An acidic surface with a few exposed hydrophobic side chains poses a mixed chemical problem. A binder has to cover the nonpolar groups without leaving the neighbouring carboxylates buried and unpaired. Bacterial acyl carrier protein presents such a site, largely helical and bordered by loops, and the binder here is an antibody Fv. All structures and effects on binding are evaluated in silico, not measured.

Target sequence: MSDIEARVRKIVAEKLNVDEEKVTNTSTFVDELGADSLDTVELVMALEDEFQCEIGDEAAEKMTSVQHAIDYIKSNAKC

Starting Fv: VH: QVQLVQSGAEVKKPGASVKVSCKASGYTFTDYNIHWVRQAPGQGLEWMGYINPRTGDTLYNEKFRGKATMTSDTSASTAYMELSSLRSDDTAVYYCARSSIYRRDLDYWGQGTTVTVSS VL: DIVMTQSPSTLSASVGDRVTITCKASQDIYYLLAWYQQKPGKAPKLLISDANTLHSGVPSRFSGSGSGTEFTLTISSLQPDDFATYFCQQLIKRPLTFGQGTKLEIK

Here is the predicted structure of the unmutated complex.
Amino acid sequence: MSDIEARVRKIVAEKLNVDEEKVTNTSTFVDELGADSLDTVELVMALEDEFQCEIGDEAAEKMTSVQHAIDYIKSNAKC
Amino acid sequence: QVQLVQSGAEVKKPGASVKVSCKASGYTFTDYNIHWVRQAPGQGLEWMGYINPRTGDTLYNEKFRGKATMTSDTSASTAYMELSSLRSDDTAVYYCARSSIYRRDLDYWGQGTTVTVSS
Amino acid sequence: DIVMTQSPSTLSASVGDRVTITCKASQDIYYLLAWYQQKPGKAPKLLISDANTLHSGVPSRFSGSGSGTEFTLTISSLQPDDFATYFCQQLIKRPLTFGQGTKLEIK
Repeated sequence: MSDIEARVRKIVAEKLNVDEEKVTNTSTFVDELGADSLDTVELVMALEDEFQCEIGDEAAEKMTSVQHAIDYIKSNAKC
Repeated sequence: QVQLVQSGAEVKKPGASVKVSCKASGYTFTDYNIHWVRQAPGQGLEWMGYINPRTGDTLYNEKFRGKATMTSDTSASTAYMELSSLRSDDTAVYYCARSSIYRRDLDYWGQGTTVTVSS
Repeated sequence: DIVMTQSPSTLSASVGDRVTITCKASQDIYYLLAWYQQKPGKAPKLLISDANTLHSGVPSRFSGSGSGTEFTLTISSLQPDDFATYFCQQLIKRPLTFGQGTKLEIK
């Protein structure tokens, strides 16, 4: 598991109040991990603060799973 | 008790630079981001950016990119902000303040450092 | 940038008055708003986080309400110690902008 993957999974588990062992790369925030709309906003904010990056509204809207978050952070020059 | 203690007032001429320090105590320094906020005389508060002391990563308000440089020294529990190419409109009180890395509200503030830039 | 607009800019009131200060955001910020109090020559002090959560040590006469784009800070019975300038700050999108401030003065 890469450093980015581990850090994303930890943040997702903490912000969504789920056991880290239940968070997989394919986990979806709303459907599988039970996030509501405020949870997803706060999750994006936590990712921005952890990785010191900017996640714009369009990117945040498409960021529906752990893998989407990992991919965005790995590919974005501002992360 | 949480405390952020800033360096003393500075008087500078245009074109100079200044480095303001912010020494933290009473908490684990690397668990909190350090933000910098400026307040020009008689004006409101302006968010300048923040640093994560654990990683050294920074994010600047675009208005201050190139003007401000934020650094930290974890062994000294101290954050720094350097202002370059000072102009008279850089005259202000500069505050450091902390937030947890998962929140953005500024729960403890330094006492402020007055930087005066005059010809 | 998200613009935070406070009203009024200056408010005159007497000890014992109920005071309300408003803060409007240029876009939806949910509950992600903090209120600060600043006395002359001093650093700001956090009063309220998440729009309505009192910070530790803040007197219960302070309360916050609102969500979305409109927020209020209320002081239920004004005390001499409350004459200060008040700022709101949005926390959803960087830069983390403040309102322009509301100066609360003795009448």

Numbering runs sequentially along each chain rather than following an antibody scheme. Binder residues are labelled VH or VL, and unlabelled residues belong to the target. Each trial is compared with the parent, the best design up to that point.

At the start, VL Tyr30, VL Leu32 and VL Ile92 cover the target's hydrophobic patch of Leu38, Val41 and Met45. VH Arg104 pairs with Glu48 and Asp49, while CDR-H2 lies against the loop bearing Gln52.

Trial 1 combines VH Leu59 to Thr with VL Leu32 to Phe, and predicted affinity is much lower. In the parent, VH Leu59 in CDR-H2 rests against Gln52 and Cys53, and VL Leu32 in CDR-L1 against Met45. One contact residue becomes smaller and more polar, the other bulkier. The variant has no reliable modelled placement, and neither mutation can be singled out.

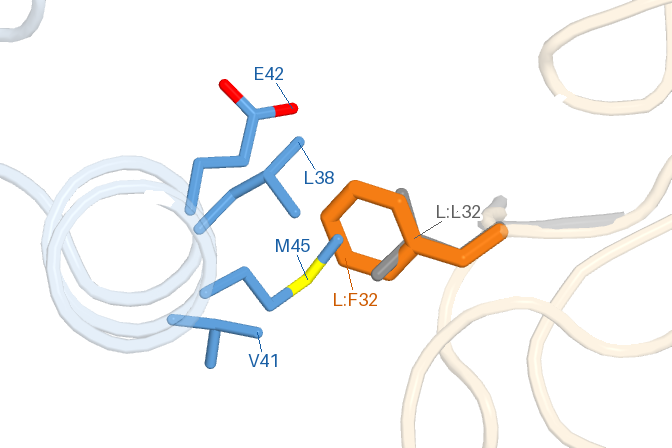
VL Leu32 to Phe is overlaid on the parent's pose near Leu38, Val41, Glu42 and Met45, with the old side chain gray, the new one orange and target residues blue. Dashes in these pictures mark polar contacts in a single prediction; some don't hold up in repeat predictions, and the text doesn't count them.

In trial 2, VH Asn33 to Val sharply decreases predicted affinity. This CDR-H1 asparagine only grazes Asp49 and Gln52, yet the variant has no dependable pose. Such light contacts do not explain the loss, although a branched, nonpolar side chain may disturb the loop or suit its polar surroundings poorly.

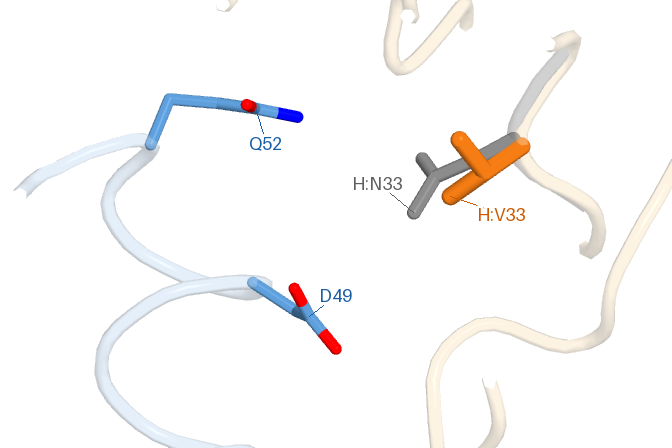
VH Asn33 to Val is overlaid on the parent's pose beside Asp49 and Gln52.

Trial 3 changes VL Arg94 to Tyr, and predicted affinity increases. The CDR-L3 arginine forms a salt bridge with Asp49 and hydrogen bonds to the backbone of Glu48 and Cys53. Tyrosine offers a hydrogen bond to Asp49 instead. Meanwhile VH Tyr50 lets go of Asp49, and VH Tyr102 of Glu14. The contacts alone do not account for the gain, but a rigid, neutral ring may cost less to bury than a flexible cation. This variant becomes the parent.

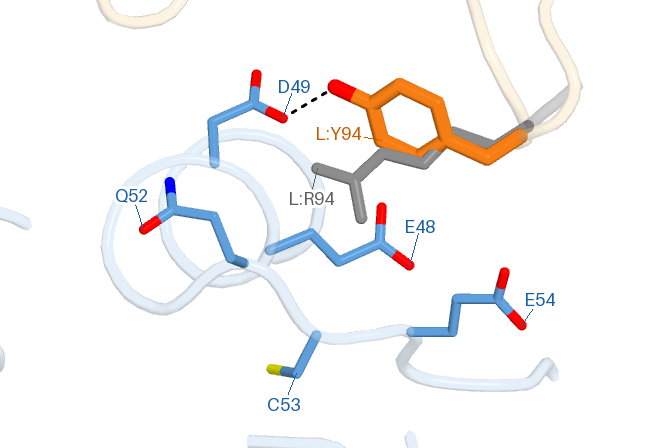
VL Arg94 to Tyr is shown with Glu48, Asp49, Gln52, Cys53 and Glu54.

Trial 4 pairs VH Ile101 to Thr with VL Leu32 to Phe, giving much higher predicted affinity. Where leucine meets only Met45, phenylalanine spans Leu38, Glu42 and Met45. In CDR-H3, the isoleucine has no persistent target contact, and the threonine just reaches Asp49. Elsewhere, VH Leu59 gains contact with Cys53 and VH Tyr102 loses its hold on Glu50. Broader coverage of the patch and a more polar neighbour for Asp49 could both help. Both mutations are carried forward.

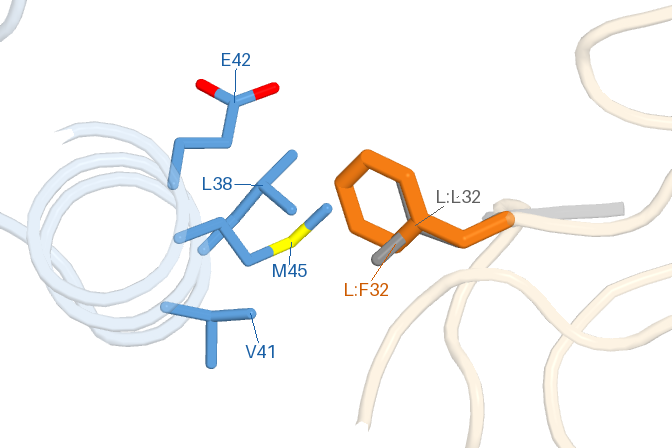
VL Leu32 to Phe is shown with Leu38, Val41, Glu42 and Met45.

With VL Ile92 to Asp and VL Lys93 to Arg in trial 5, predicted affinity decreases greatly. The parent's CDR-L3 sets the isoleucine against Val41 and pairs the lysine with Asp57. No convincing complex emerges for the variant. Arginine preserves the positive charge, so the likelier culprit is the aspartate, which brings a carboxylate to a hydrophobic spot on an acidic protein.

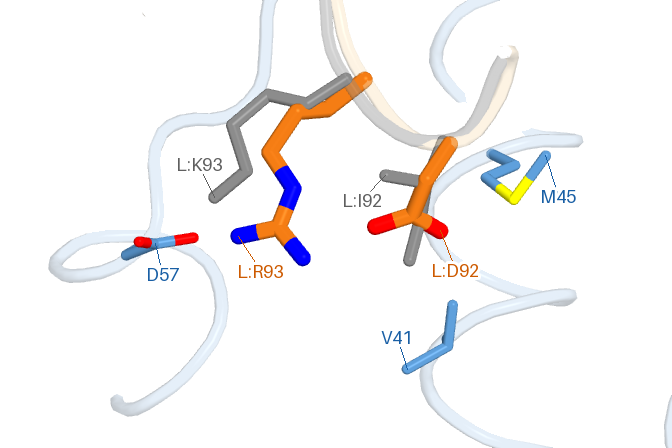
VL Ile92 to Asp and VL Lys93 to Arg are overlaid on the parent's pose near Val41, Met45 and Asp57.

Trial 6, VH Arg104 to Tyr, leaves predicted affinity far lower. From CDR-H3, the arginine lies along Met45, hydrogen bonds to its backbone and forms salt bridges with Glu48 and Asp49. The variant's binding geometry is uncertain, but a neutral phenol cannot balance those charges. The same substitution that helps at VL position 94 thus has the opposite effect here.

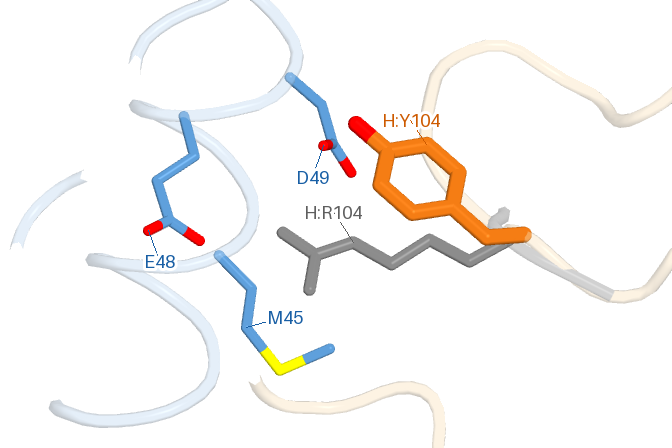
VH Arg104 to Tyr is overlaid on the parent's pose with Met45, Glu48 and Asp49.

In trial 7, VL Tyr30 to Leu markedly decreases predicted affinity. The CDR-L1 tyrosine covers Leu38 and Val41, whereas leucine reaches only Val41, and VH Leu59 also loses Cys53. Hydrophobicity alone appears insufficient without the reach of the ring.

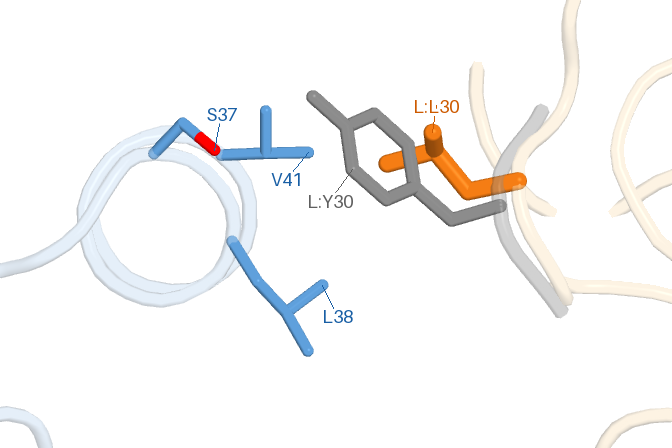
VL Tyr30 to Leu is shown with Ser37, Leu38 and Val41.

Trial 8 introduces VH Asn52 to His and VL Tyr94 to Lys, and predicted affinity is much lower. In the parent, the CDR-H2 asparagine skims Gln52, while the tyrosine leans on Glu48 and hydrogen bonds to Asp49. The variant cannot be placed with confidence. Loss of the tyrosine is a plausible cause, though the histidine may contribute.

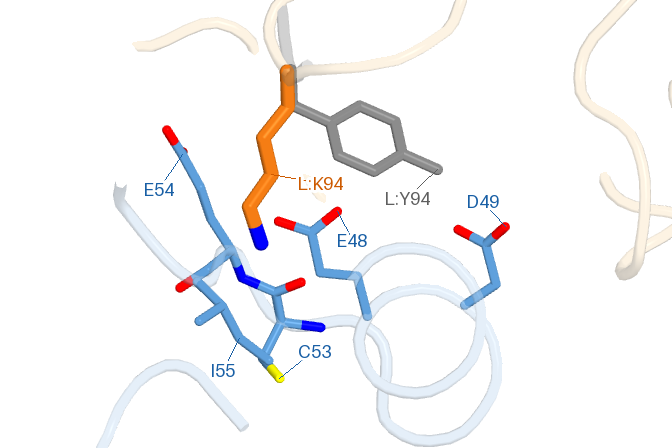
VL Tyr94 to Lys is overlaid on the parent's pose near Glu48, Asp49, Cys53 and Glu54.

Trial 9 changes VL Tyr94 to Arg, and predicted affinity decreases steeply. Arginine gives up the hydrogen bond to Asp49 for a salt bridge with Glu48 and a hydrogen bond to the Cys53 backbone. VH Tyr50 regains Asp49, and VH Arg54 pairs with Glu50. These added contacts do not explain the result, but it agrees with trial 3: more polar interactions need not mean higher predicted affinity.

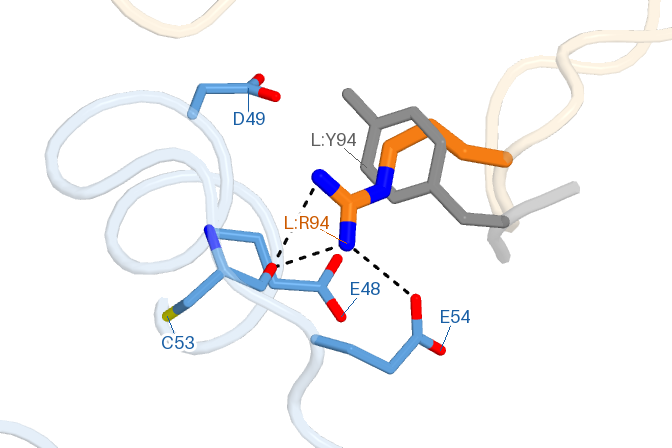
VL Tyr94 to Arg is shown with Glu48, Asp49, Cys53 and Glu54.

In trial 10, VH Thr101 to Ile accompanies VL Tyr94 to Arg, and predicted affinity is far lower. Both hydroxyl-bearing side chains near Asp49 are replaced, and no reliable pose remains. The trial 9 variant differs only in keeping VH Thr101 and does have a defined pose, which suggests that the threonine matters more than its faint contact implies.

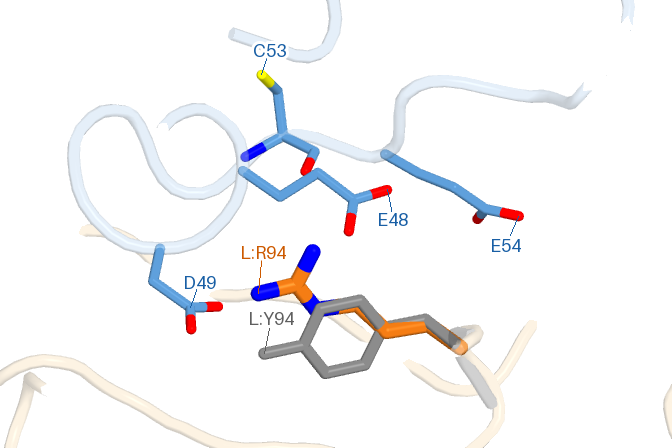
VL Tyr94 to Arg is overlaid on the parent's pose with Glu48, Asp49, Cys53 and Glu54.

Trial 11, VH Thr55 to His, leaves predicted affinity essentially unchanged. The CDR-H2 threonine only brushes Gln52, and histidine makes no lasting contact, so little appears to be lost or gained. The parent is retained.

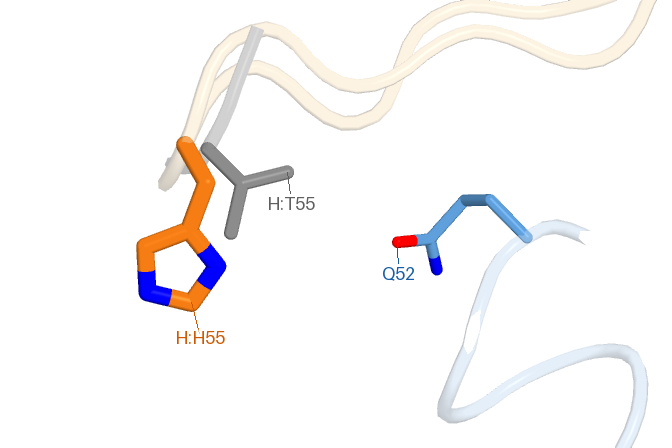
VH Thr55 to His is shown with Gln52.

Trial 12 combines VH Asn52 to Tyr with VH Asp57 to Asn, and predicted affinity is higher. The tyrosine turns a glancing contact with Gln52 into steady packing, and VH Asn57 adds a hydrogen bond to the packing that aspartate already provides there. VH Thr55 now hydrogen bonds to Gln52 too, and VH Leu59 reaches Glu54. A closer fit and less negative charge facing an acidic target may each contribute. Both mutations enter the parent.

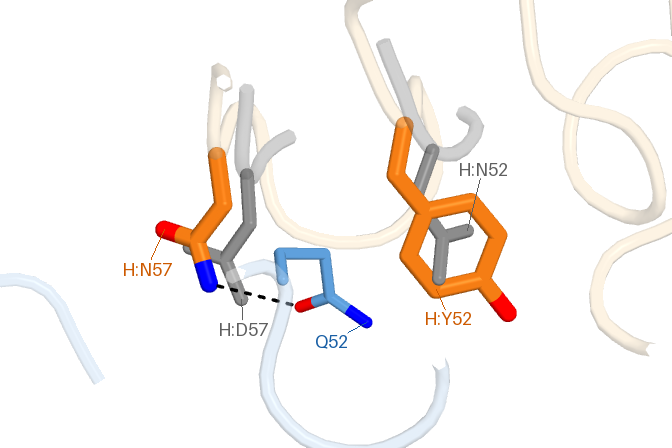
VH Asn52 to Tyr and VH Asp57 to Asn are shown with Gln52.

With VH Asn57 to Gln and VL Tyr30 to Trp in trial 13, predicted affinity decreases greatly. Each mutation keeps the chemical class but enlarges a contact residue, one facing Gln52 and the other Leu38 and Val41. Crowding at either site is possible, but without a trustworthy pose the cause stays open.

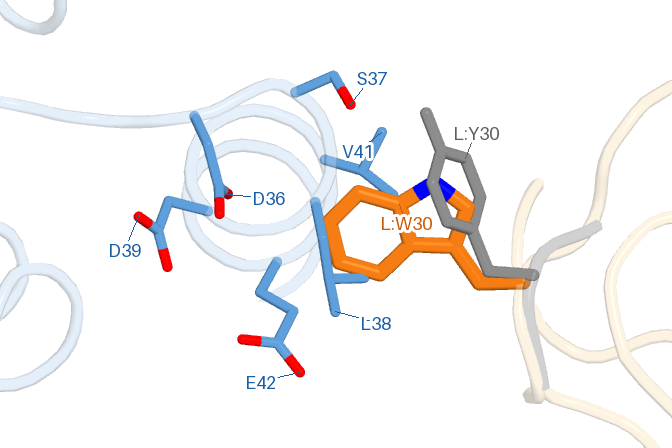
VL Tyr30 to Trp is overlaid on the parent's pose near Ser37, Leu38, Val41 and Glu42.

Trial 14 makes the mutations VH Arg104 to His and VL Ile92 to Phe, giving much lower predicted affinity. Histidine is short and mostly neutral, an unlikely substitute in the salt bridges to Glu48 and Asp49, and phenylalanine may be too bulky against Val41. The modelled complex is ill defined, and the two effects cannot be separated.

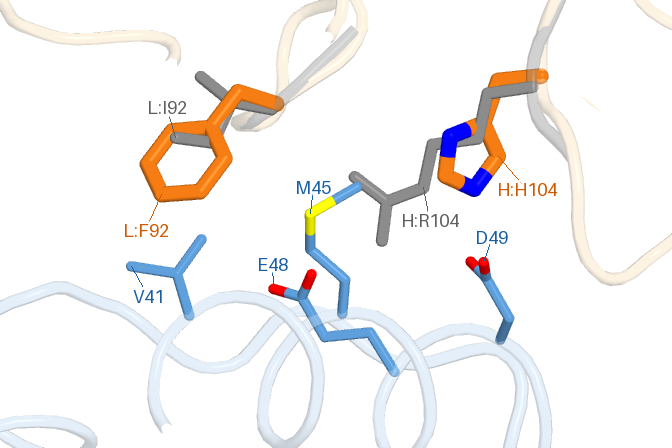
VH Arg104 to His and VL Ile92 to Phe are overlaid on the parent's pose with Val41, Met45, Glu48 and Asp49.

Trial 15 applies VL Tyr30 to Leu to the current parent, and predicted affinity again decreases sharply. Leucine keeps Val41 but misses Leu38, and this time VL Tyr94 loses contact with Glu54. The change shared with trial 7 is the lost contact with Leu38, making it the likeliest explanation.

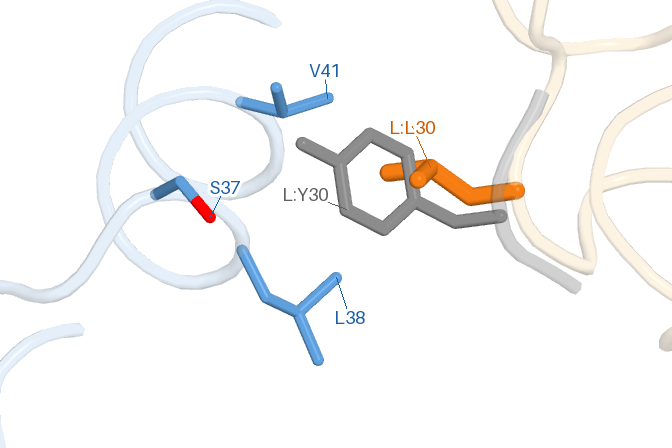
VL Tyr30 to Leu is shown beside Ser37, Leu38 and Val41.

In trial 16, VH Tyr50 to Gln and VH Arg104 to Phe leave predicted affinity far lower. The first removes a CDR-H2 ring from Gln52, the second removes the cation from Glu48 and Asp49, and no credible pose results. Given trial 6, losing the arginine is probably enough to explain this.

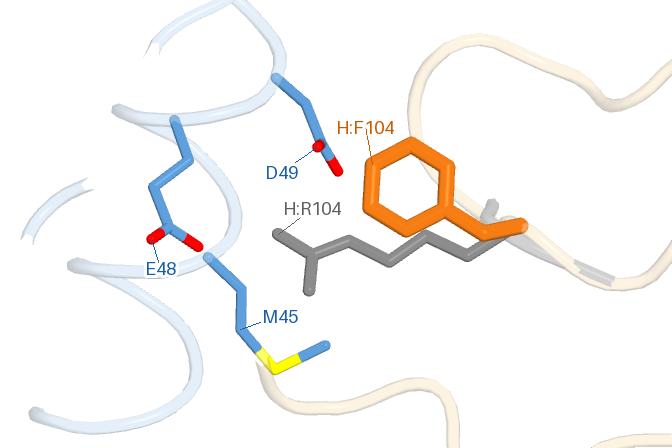
VH Arg104 to Phe is overlaid on the parent's pose with Met45, Glu48 and Asp49.

The best design in the series is that of trial 12, with much higher predicted affinity than the start and a confidently modelled interface. It carries VH Ile101 to Thr, VH Asn52 to Tyr, VH Asp57 to Asn, VL Leu32 to Phe and VL Arg94 to Tyr.

Final Fv: VH: QVQLVQSGAEVKKPGASVKVSCKASGYTFTDYNIHWVRQAPGQGLEWMGYIYPRTGNTLYNEKFRGKATMTSDTSASTAYMELSSLRSDDTAVYYCARSSTYRRDLDYWGQGTTVTVSS VL: DIVMTQSPSTLSASVGDRVTITCKASQDIYYFLAWYQQKPGKAPKLLISDANTLHSGVPSRFSGSGSGTEFTLTISSLQPDDFATYFCQQLIKYPLTFGQGTKLEIK

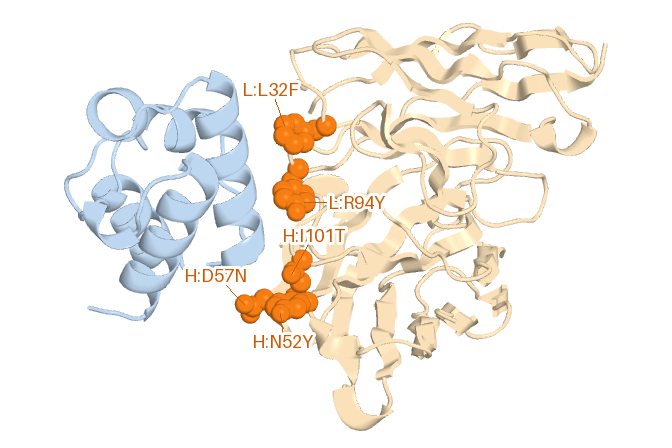
The whole final complex is shown with the target pale blue, the binder pale orange and the side chains that differ from the start as orange spheres.

Over the patch of Leu38, Val41 and Met45, the predictions favor broad coverage by VL Tyr30 and VL Phe32, supported by the aliphatic VL Ile92. At Glu48 and Asp49, they favor a well-placed cation, VH Arg104, accompanied by the neutral, hydroxyl-bearing VL Tyr94 and VH Thr101, while VL Lys93 pairs with Asp57. Around Gln52, they favor aromatic packing and neutral hydrogen bonding from VH Tyr52 and VH Asn57. The evidence is firmest for VH Arg104, VL Tyr30 and VL Tyr94, each tested alone. The changes to avoid are replacing VH Arg104 with a ring, shrinking VL Tyr30 to leucine, putting valine at VH position 33 and, less certainly, bringing a carboxylate to the hydrophobic patch. A cation at VL position 94 is also disfavored, so even on this acidic target, positive charge is predicted to help only in particular places.